# Changing a nanobody against a Nocardioides monooxygenase

The target was an antibiotic biosynthesis monooxygenase from unclassified Nocardioides.

Target sequence: MLVVNRFRVSEHDVASFRARVEEAHALLAACAGYVEGTVGRNVDQPDLWLLTTRWANVGSYRRALSSYDVKLGAWELLGTALDEPSAYEVVEPGGELNEPLARET

Starting nanobody, numbered sequentially along the chain: EVQLVESGGGLVKPGGSLRLSCAASGFTADDYIDAWFRQAPGKEREFVSKIFNSGVTVYADSVKGRFTISRDNAKNSLYLQMNSLRAEDTAVYYCARFELVRLGIRTIWGQGTLVTVSS

Predicted starting complex, target first:
Amino acid sequence: MLVVNRFRVSEHDVASFRARVEEAHALLAACAGYVEGTVGRNVDQPDLWLLTTRWANVGSYRRALSSYDVKLGAWELLGTALDEPSAYEVVEPGGELNEPLARET
Amino acid sequence: EVQLVESGGGLVKPGGSLRLSCAASGFTADDYIDAWFRQAPGKEREFVSKIFNSGVTVYADSVKGRFTISRDNAKNSLYLQMNSLRAEDTAVYYCARFELVRLGIRTIWGQGTLVTVSS
């Protein structure tokens, strides 16, 4: 499972954002089922940043988000991400796709 | 769809007290955190206090012992009691709710209420 959180960060806020996203990433990385992750900044729009994380499955990601340490230290940062769909299945060459889940509003 | 509306801001003298309210309306997730943030002119928004579903509270060091966060679940309301106010507490105060949704964290922000601490 692949998660992409994007953030709009003003130049004034870059140093504090870097510290906060590194902390949030470290808390997520300590969770069971974490595979890898990267913090990036868009080369054309330097106020656009991302945190991408990869997880063994949806369940491990959901358990990480509900864990005490992540709630305490990472929800504030993750909650500042752009309001957009962030969770993706990994698509391998020649792989089968999962059936889409119905969305509730 | 949760909406948050702050109230109770105003002008107060140093050493005074003020109580902020945040009324929540709409449905909420089962797992969430309520919080207060503030933003002074020319500064980034900073954390003030948060309260978990369990009732556990956390405070920024700058407000410990002076501010108290509370929630009234029957009224769907969040409060911030601010005592011993100082000039550096002058800011727009925002309430926020962080919700665990199926595939991430969603944040709802209020529009803010101004607190001015001045002689």

Every structure and effect on binding was predicted by computer rather than measured.

## 1. L100F and T107N

In the binder's CDR3 loop, L100 lay against target L65, S66 and W75, while T107 hydrogen-bonded to the backbone of target G79. With L100F and T107N applied, predicted binding was greatly reduced. F100 touched target R62 instead of S66, and N107 bonded to the backbone of target E76. Either the bulkier ring or the shifted bond may have been responsible.

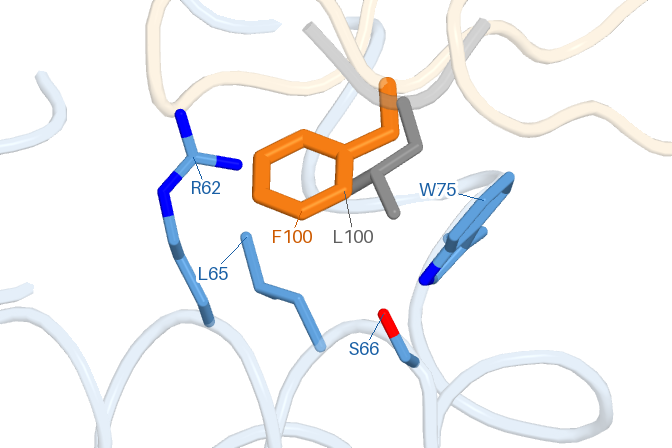
L100F, with the old side chain gray, the new one orange, and target R62, L65, S66 and W75 blue. Each close-up shows one of several predicted models, with close polar atoms joined by dashes; some don't hold up in repeat predictions, and the text doesn't count them.

## 2. F52Y

Binder F52, in CDR2, rested on target K71 and L72. Introduced into the parent sequence, the best design so far, F52Y produced no net change in predicted binding. Tyrosine kept these contacts, and new polar links from binder K50 and N53 to target E76 and K71, respectively, brought no evident benefit.

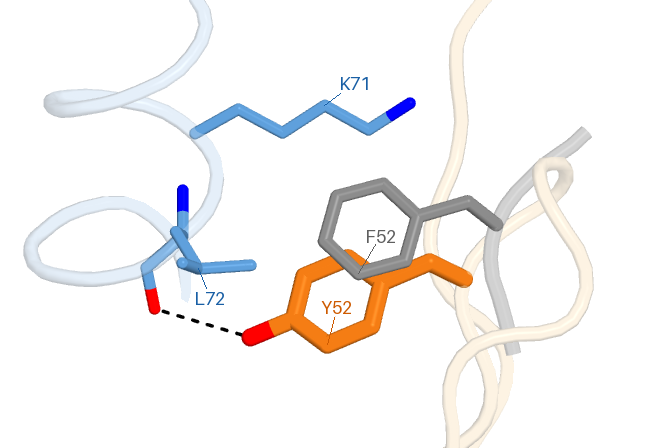
F52Y beside target K71 and L72.

## 3. S54N and L103F

Binder S54, in CDR2, had no stable target contact, while L103, in CDR3, touched target A87. After S54N and L103F, the binder was predicted to hold the target more tightly, and this design became the parent sequence.

N54 remained unengaged. F103 reached target M1, V58 and A87, and its backbone hydrogen-bonded to target Y61 and S86. Binder F52 also gained target Y68. The larger ring probably filled a hydrophobic patch better, although neither change was tested alone.

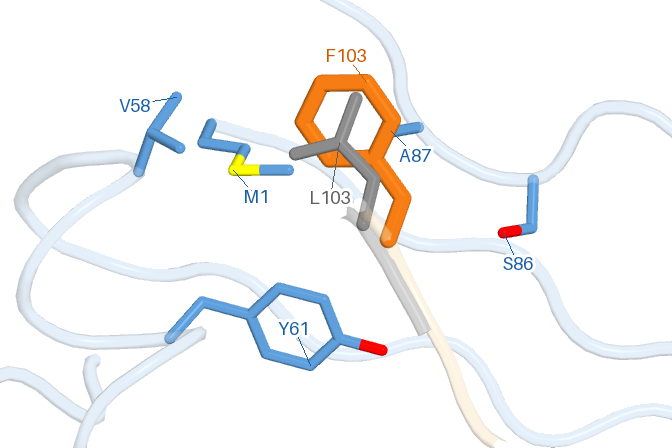
L103F among target M1, V58, Y61, S86 and A87.

## 4. F98L and V101A

In CDR3, F98 leaned on target W75 and E76, and the V101 backbone bonded to target R62. With F98L and V101A applied, predicted binding was maintained, and the parent sequence stayed. L98 kept W75 but lost E76. A101 preserved the backbone bond, which needs no particular side chain.

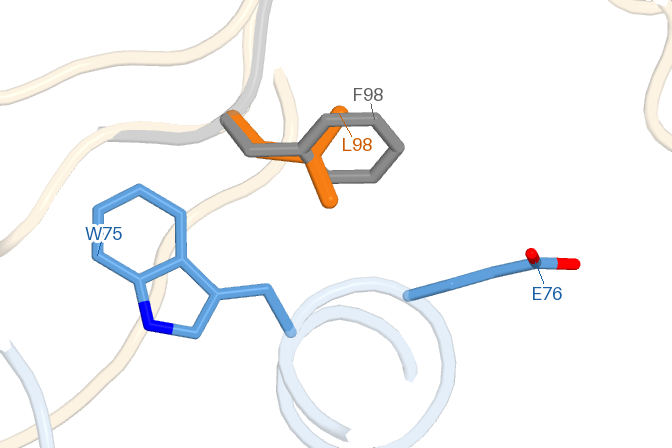
F98L beside target W75 and E76.

## 5. F52L and R102D

Binder F52 touched target Y68, K71 and L72, and the backbone of CDR3 residue R102 bonded to target R62. Introduced into the parent sequence, F52L and R102D produced no net change in computed binding and were not retained. L52 kept the same partners, suggesting that a ring was dispensable. D102 formed a salt bridge with target R62, without an overall gain.

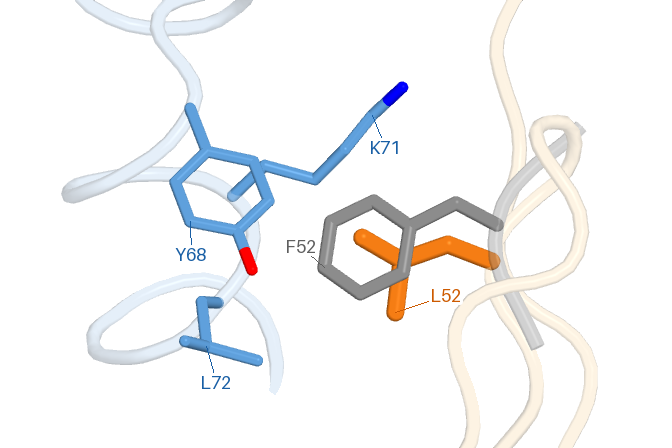
F52L beside target Y68, K71 and L72.

## 6. F52Y and I105S

Binder F52 met target Y68, K71 and L72, while I105, in CDR3, nestled against target L65, W75, L78 and G79. After F52Y and I105S, the binder was predicted to hold on far more loosely than the parent sequence. It could not be placed reliably on the target, so its contacts were unknown. Small, polar serine plausibly left a hydrophobic surface uncovered, though F52Y may have contributed.

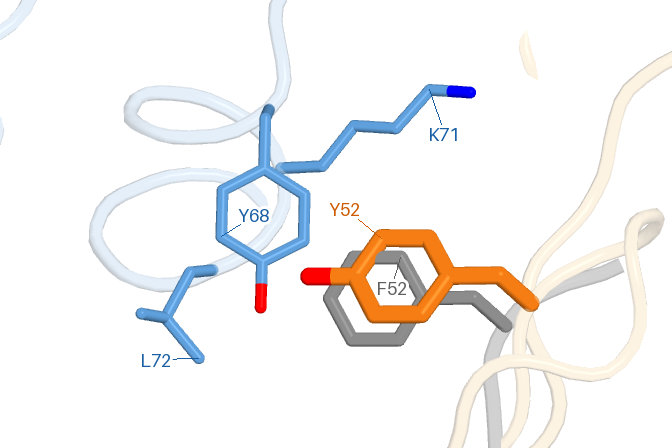
F52Y with target Y68, K71 and L72.

## 7. E99Y

Binder E99, in CDR3, only grazed target W75. With E99Y applied, modelled binding was maintained, and the change was not kept. Tyrosine was equally peripheral, suggesting that this position mattered little. A salt bridge appeared between binder R106 and target D83.

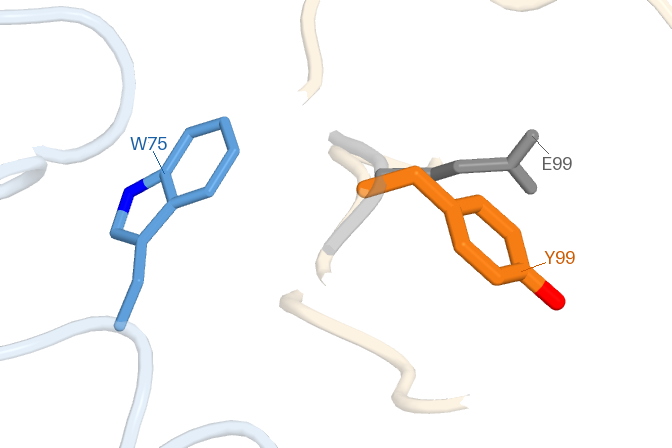
E99Y near target W75.

## 8. I105M

Binder I105 contacted target L65, W75, L78 and G79. Introduced into the parent sequence, I105M produced a predicted loss in binding. M105 missed L65, and binder F103 lost its backbone bonds to target Y61 and S86. Compact, branched isoleucine may have seated the loop better than flexible methionine.

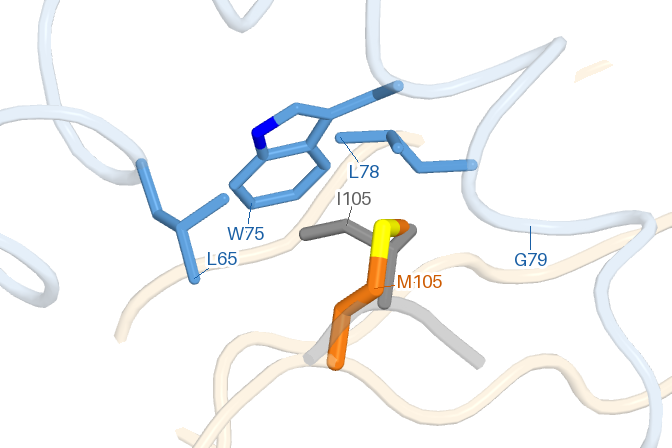
I105M among target L65, W75, L78 and G79.

## 9. F98V and V101Y

Binder F98 touched target W75 and E76, and the V101 backbone bonded to target R62. After F98V and V101Y, the binder was expected to hold on more loosely than the parent sequence. V98 kept only W75, Y101 made no lasting contact, and binder F103 lost target M1 and S86. Short valine or bulky tyrosine may have displaced the loop.

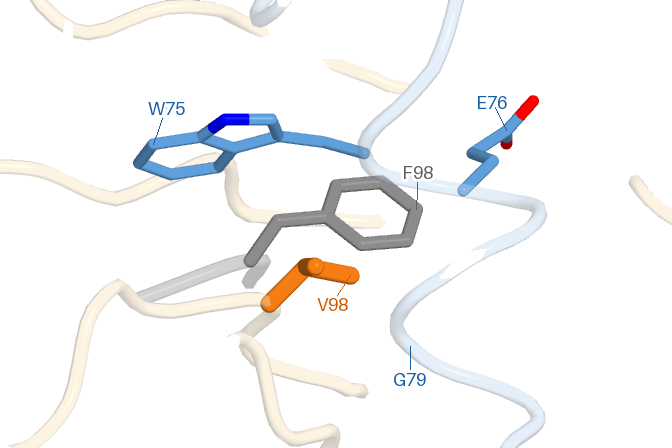
F98V near target W75, E76 and G79.

## 10. F103Y

The ring of binder F103 lay against target M1, V58 and A87. With F103Y applied, predicted binding was maintained, and the parent sequence kept phenylalanine. Tyrosine covered the same patch, although the backbone bond to target S86 disappeared. The shared ring seemed to matter more than the hydroxyl.

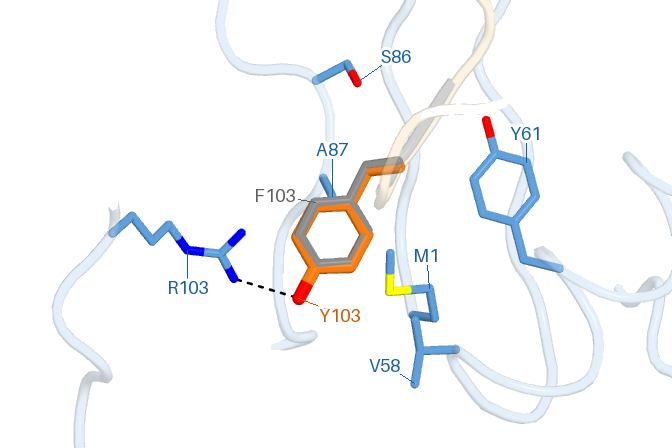
F103Y among target M1, V58, Y61, S86 and A87.

## 11. F103G

Binder F103 combined ring contacts to target M1, V58 and A87 with backbone bonds to target Y61 and S86. Introduced into the parent sequence, F103G produced a loss in computed binding. Only the bond to S86 survived. This isolated change supported a role for the ring, though glycine may also have loosened the loop.

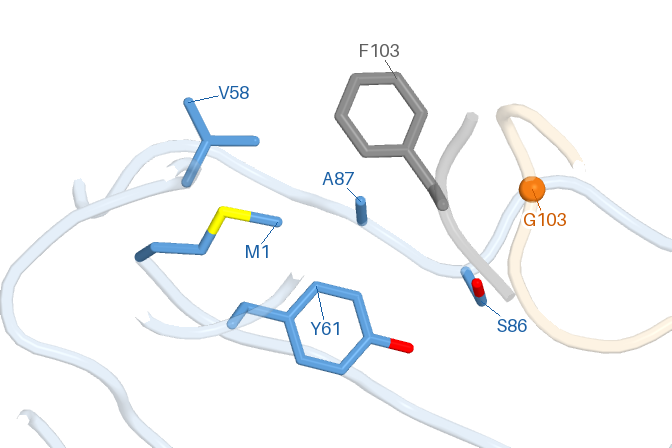
F103G with target M1, V58, Y61, S86 and A87.

## 12. I33M and G104Y

Binder I33, in CDR1, touched target K71 and W75, while G104, in CDR3, brushed target Y61 and L65. After I33M and G104Y, the binder was predicted to hold on about as tightly as the parent sequence, which was retained. M33 kept the same partners and Y104 scarcely reached target S86, so the added bulk apparently found little use.

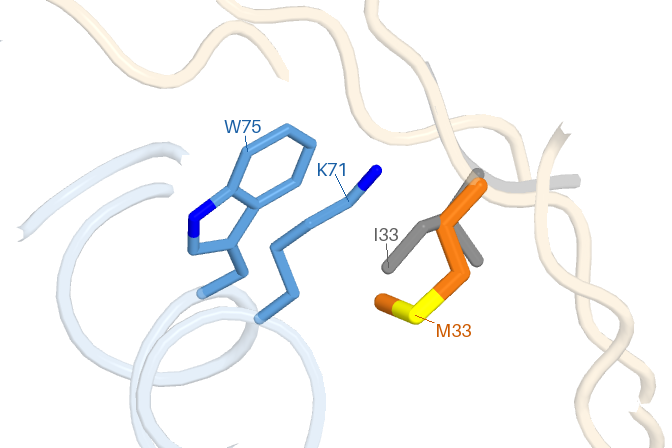
I33M beside target K71 and W75.

## 13. E99Y and I105F

Binder E99 skimmed target W75, whereas I105 sat against target L65, W75, L78 and G79. With E99Y and I105F applied, predicted binding was sharply reduced. F105 missed L65, and binder F103 lost target M1 and its backbone bonds to Y61 and S86. Because E99Y alone had been neutral, the likely cause was a ring too large for position 105.

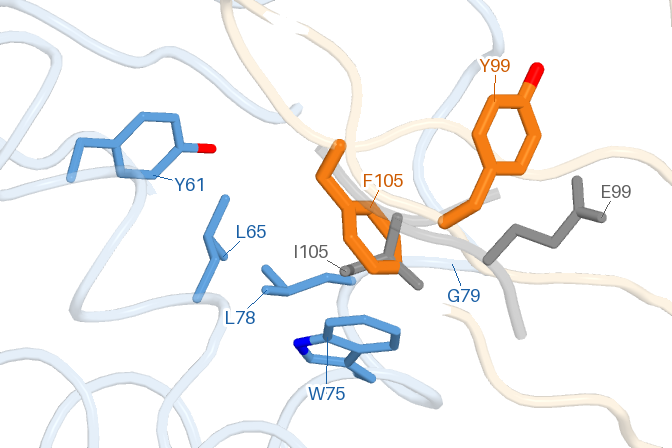
I105F and E99Y with target Y61, L65, W75, L78 and G79.

## 14. R102G and F103G

The backbone of binder R102 bonded to target R62, and F103 covered target M1, V58 and A87. Introduced into the parent sequence, R102G and F103G produced a predicted loss in binding. The glycines preserved backbone bonds to target R62, Y61 and S86, suggesting that such bonds could not make up for the missing ring.

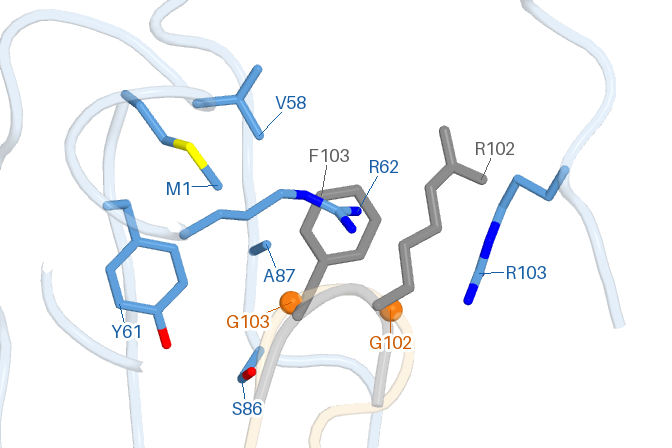
F103G and R102G with target M1, V58, Y61, R62, S86 and A87.

## 15. F52Y

In the current parent sequence, F52 touched target Y68 as well as K71 and L72. After F52Y, the binder was predicted to hold on more loosely. Y52 missed Y68, and binder V101 lost its bond to target R62. The same change may have been neutral in design 2 because there was then no Y68 contact to lose.

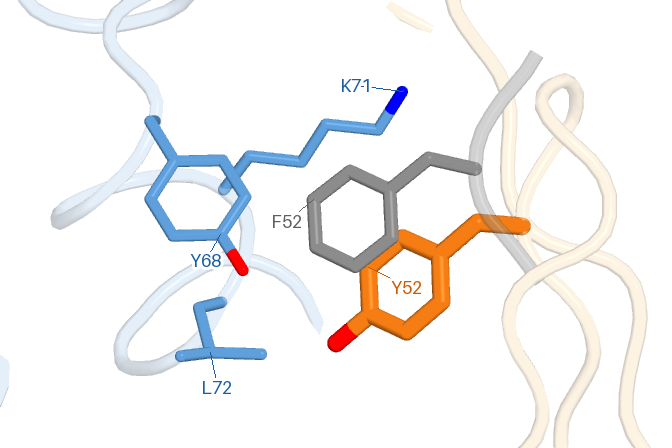
F52Y near target Y68, K71 and L72.

## 16. F98L and G104Q

Binder F98 rested on target W75 and E76, while G104 hardly met target Y61 and L65. With F98L and G104Q applied, predicted binding was enhanced, and both changes entered the parent sequence.

L98 kept the same partners, and Q104 hydrogen-bonded to the backbone of target E84. Binder F103 gave up its backbone bonds but settled against target Y61 and R62. Since design 4 had included F98L without benefit, glutamine's polar reach was a plausible explanation, but G104Q was never tested alone.

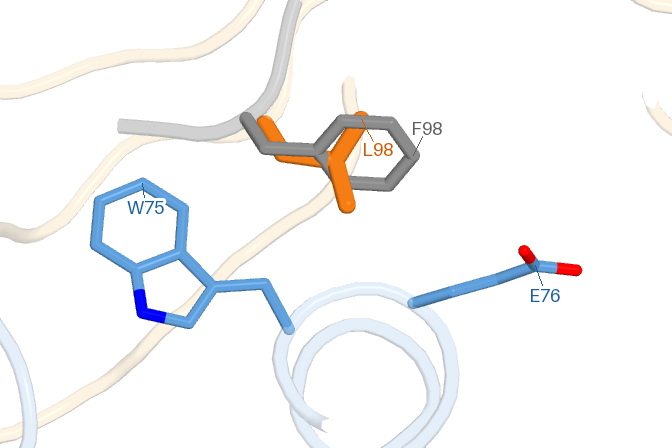
F98L with target W75 and E76.

## 17. D31Y and T107V

Binder D31, in CDR1, formed a salt bridge with target K71, hydrogen-bonded to S66 and touched W75. Binder T107 bonded to the backbone of target G79. Introduced into the parent sequence, D31Y and T107V produced a loss in modelled binding. Y31 merely touched S66, and V107 touched G79 without bonding. Losing aspartate's charge, threonine's hydroxyl or both probably explained the result.

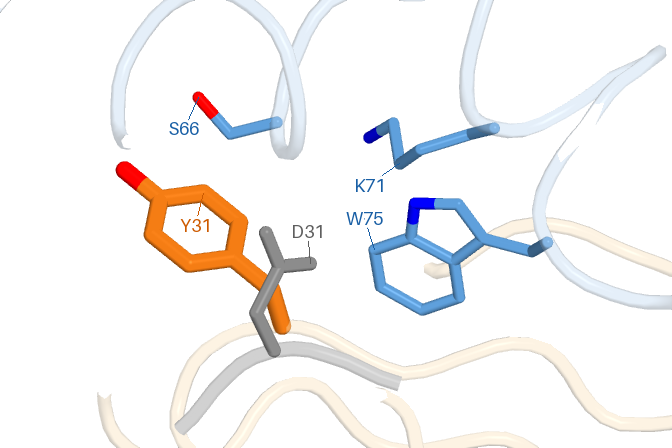
D31Y near target S66, K71 and W75.

## 18. I33Y

Binder I33 lay against target K71 and W75. After I33Y, the binder was predicted to hold on more tightly than the parent sequence, and the change was carried forward. Y33 touched only W75, while binder framework residue E44 gained a hydrogen bond to target S16. An aromatic ring may suit tryptophan, but the contacts did not clearly explain the gain.

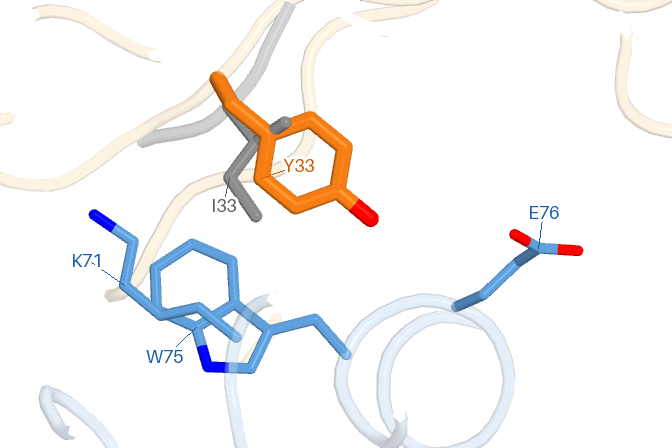
I33Y near target K71, W75 and E76.

## 19. L98Y and Q104T

Binder L98 touched target W75, and Q104 hydrogen-bonded to target S86 and the E84 backbone. With L98Y and Q104T applied, predicted binding was greatly reduced. Y98 bonded to target E76, but binder F37 lost its contact there, and T104 had no stable partner. Threonine was probably too short to replace glutamine, and tyrosine may have crowded its neighbours; their effects could not be separated.

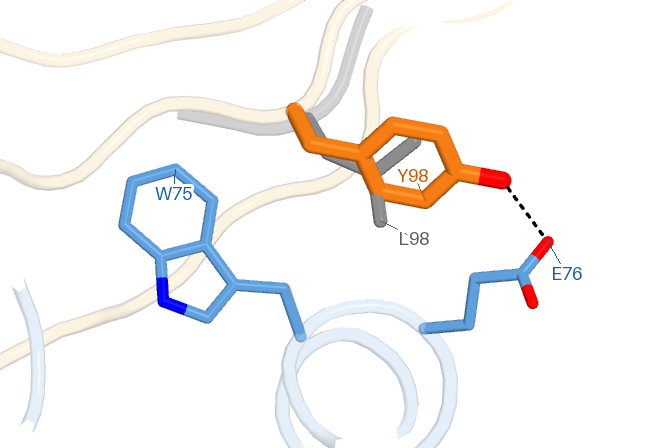
L98Y beside target W75 and E76.

## The resulting nanobody

Design 18 was the best overall. It carried I33Y, S54N, F98L, L103F and G104Q, and was predicted to bind far better than the starting nanobody.

Final sequence: EVQLVESGGGLVKPGGSLRLSCAASGFTADDYYDAWFRQAPGKEREFVSKIFNNGVTVYADSVKGRFTISRDNAKNSLYLQMNSLRAEDTAVYYCARLELVRFQIRTIWGQGTLVTVSS

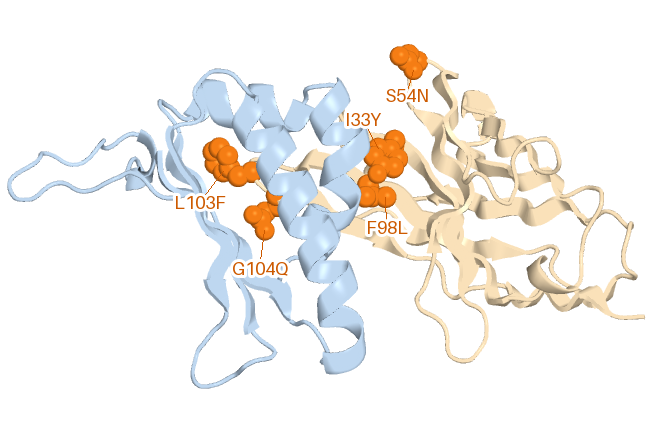
The final complex, with the target pale blue, the binder pale orange and the side chains that differ from the start as orange spheres.

The predictions favored a binder that surrounded target W75 with hydrophobic and aromatic side chains: Y33, L98, L100 and I105. They also favored an aromatic ring at binder position 103, against target M1, V58 and A87, and a nonpolar residue at 52 that reached target Y68. Around these patches, the preferred design placed binder D31 by target K71, Q104 by target E84 and S86, and T107 by the backbone of target G79.

The predictions argued against replacing binder I105, since designs with serine, methionine or phenylalanine there all fared worse. They also disfavored glycine at 103 and, once the Y68 contact had formed, tyrosine at 52. On the weaker evidence of paired changes, they discouraged enlarging L100, placing valine or tyrosine at 98 or tyrosine at 101, and removing the polar contacts at 31, 104 and 107.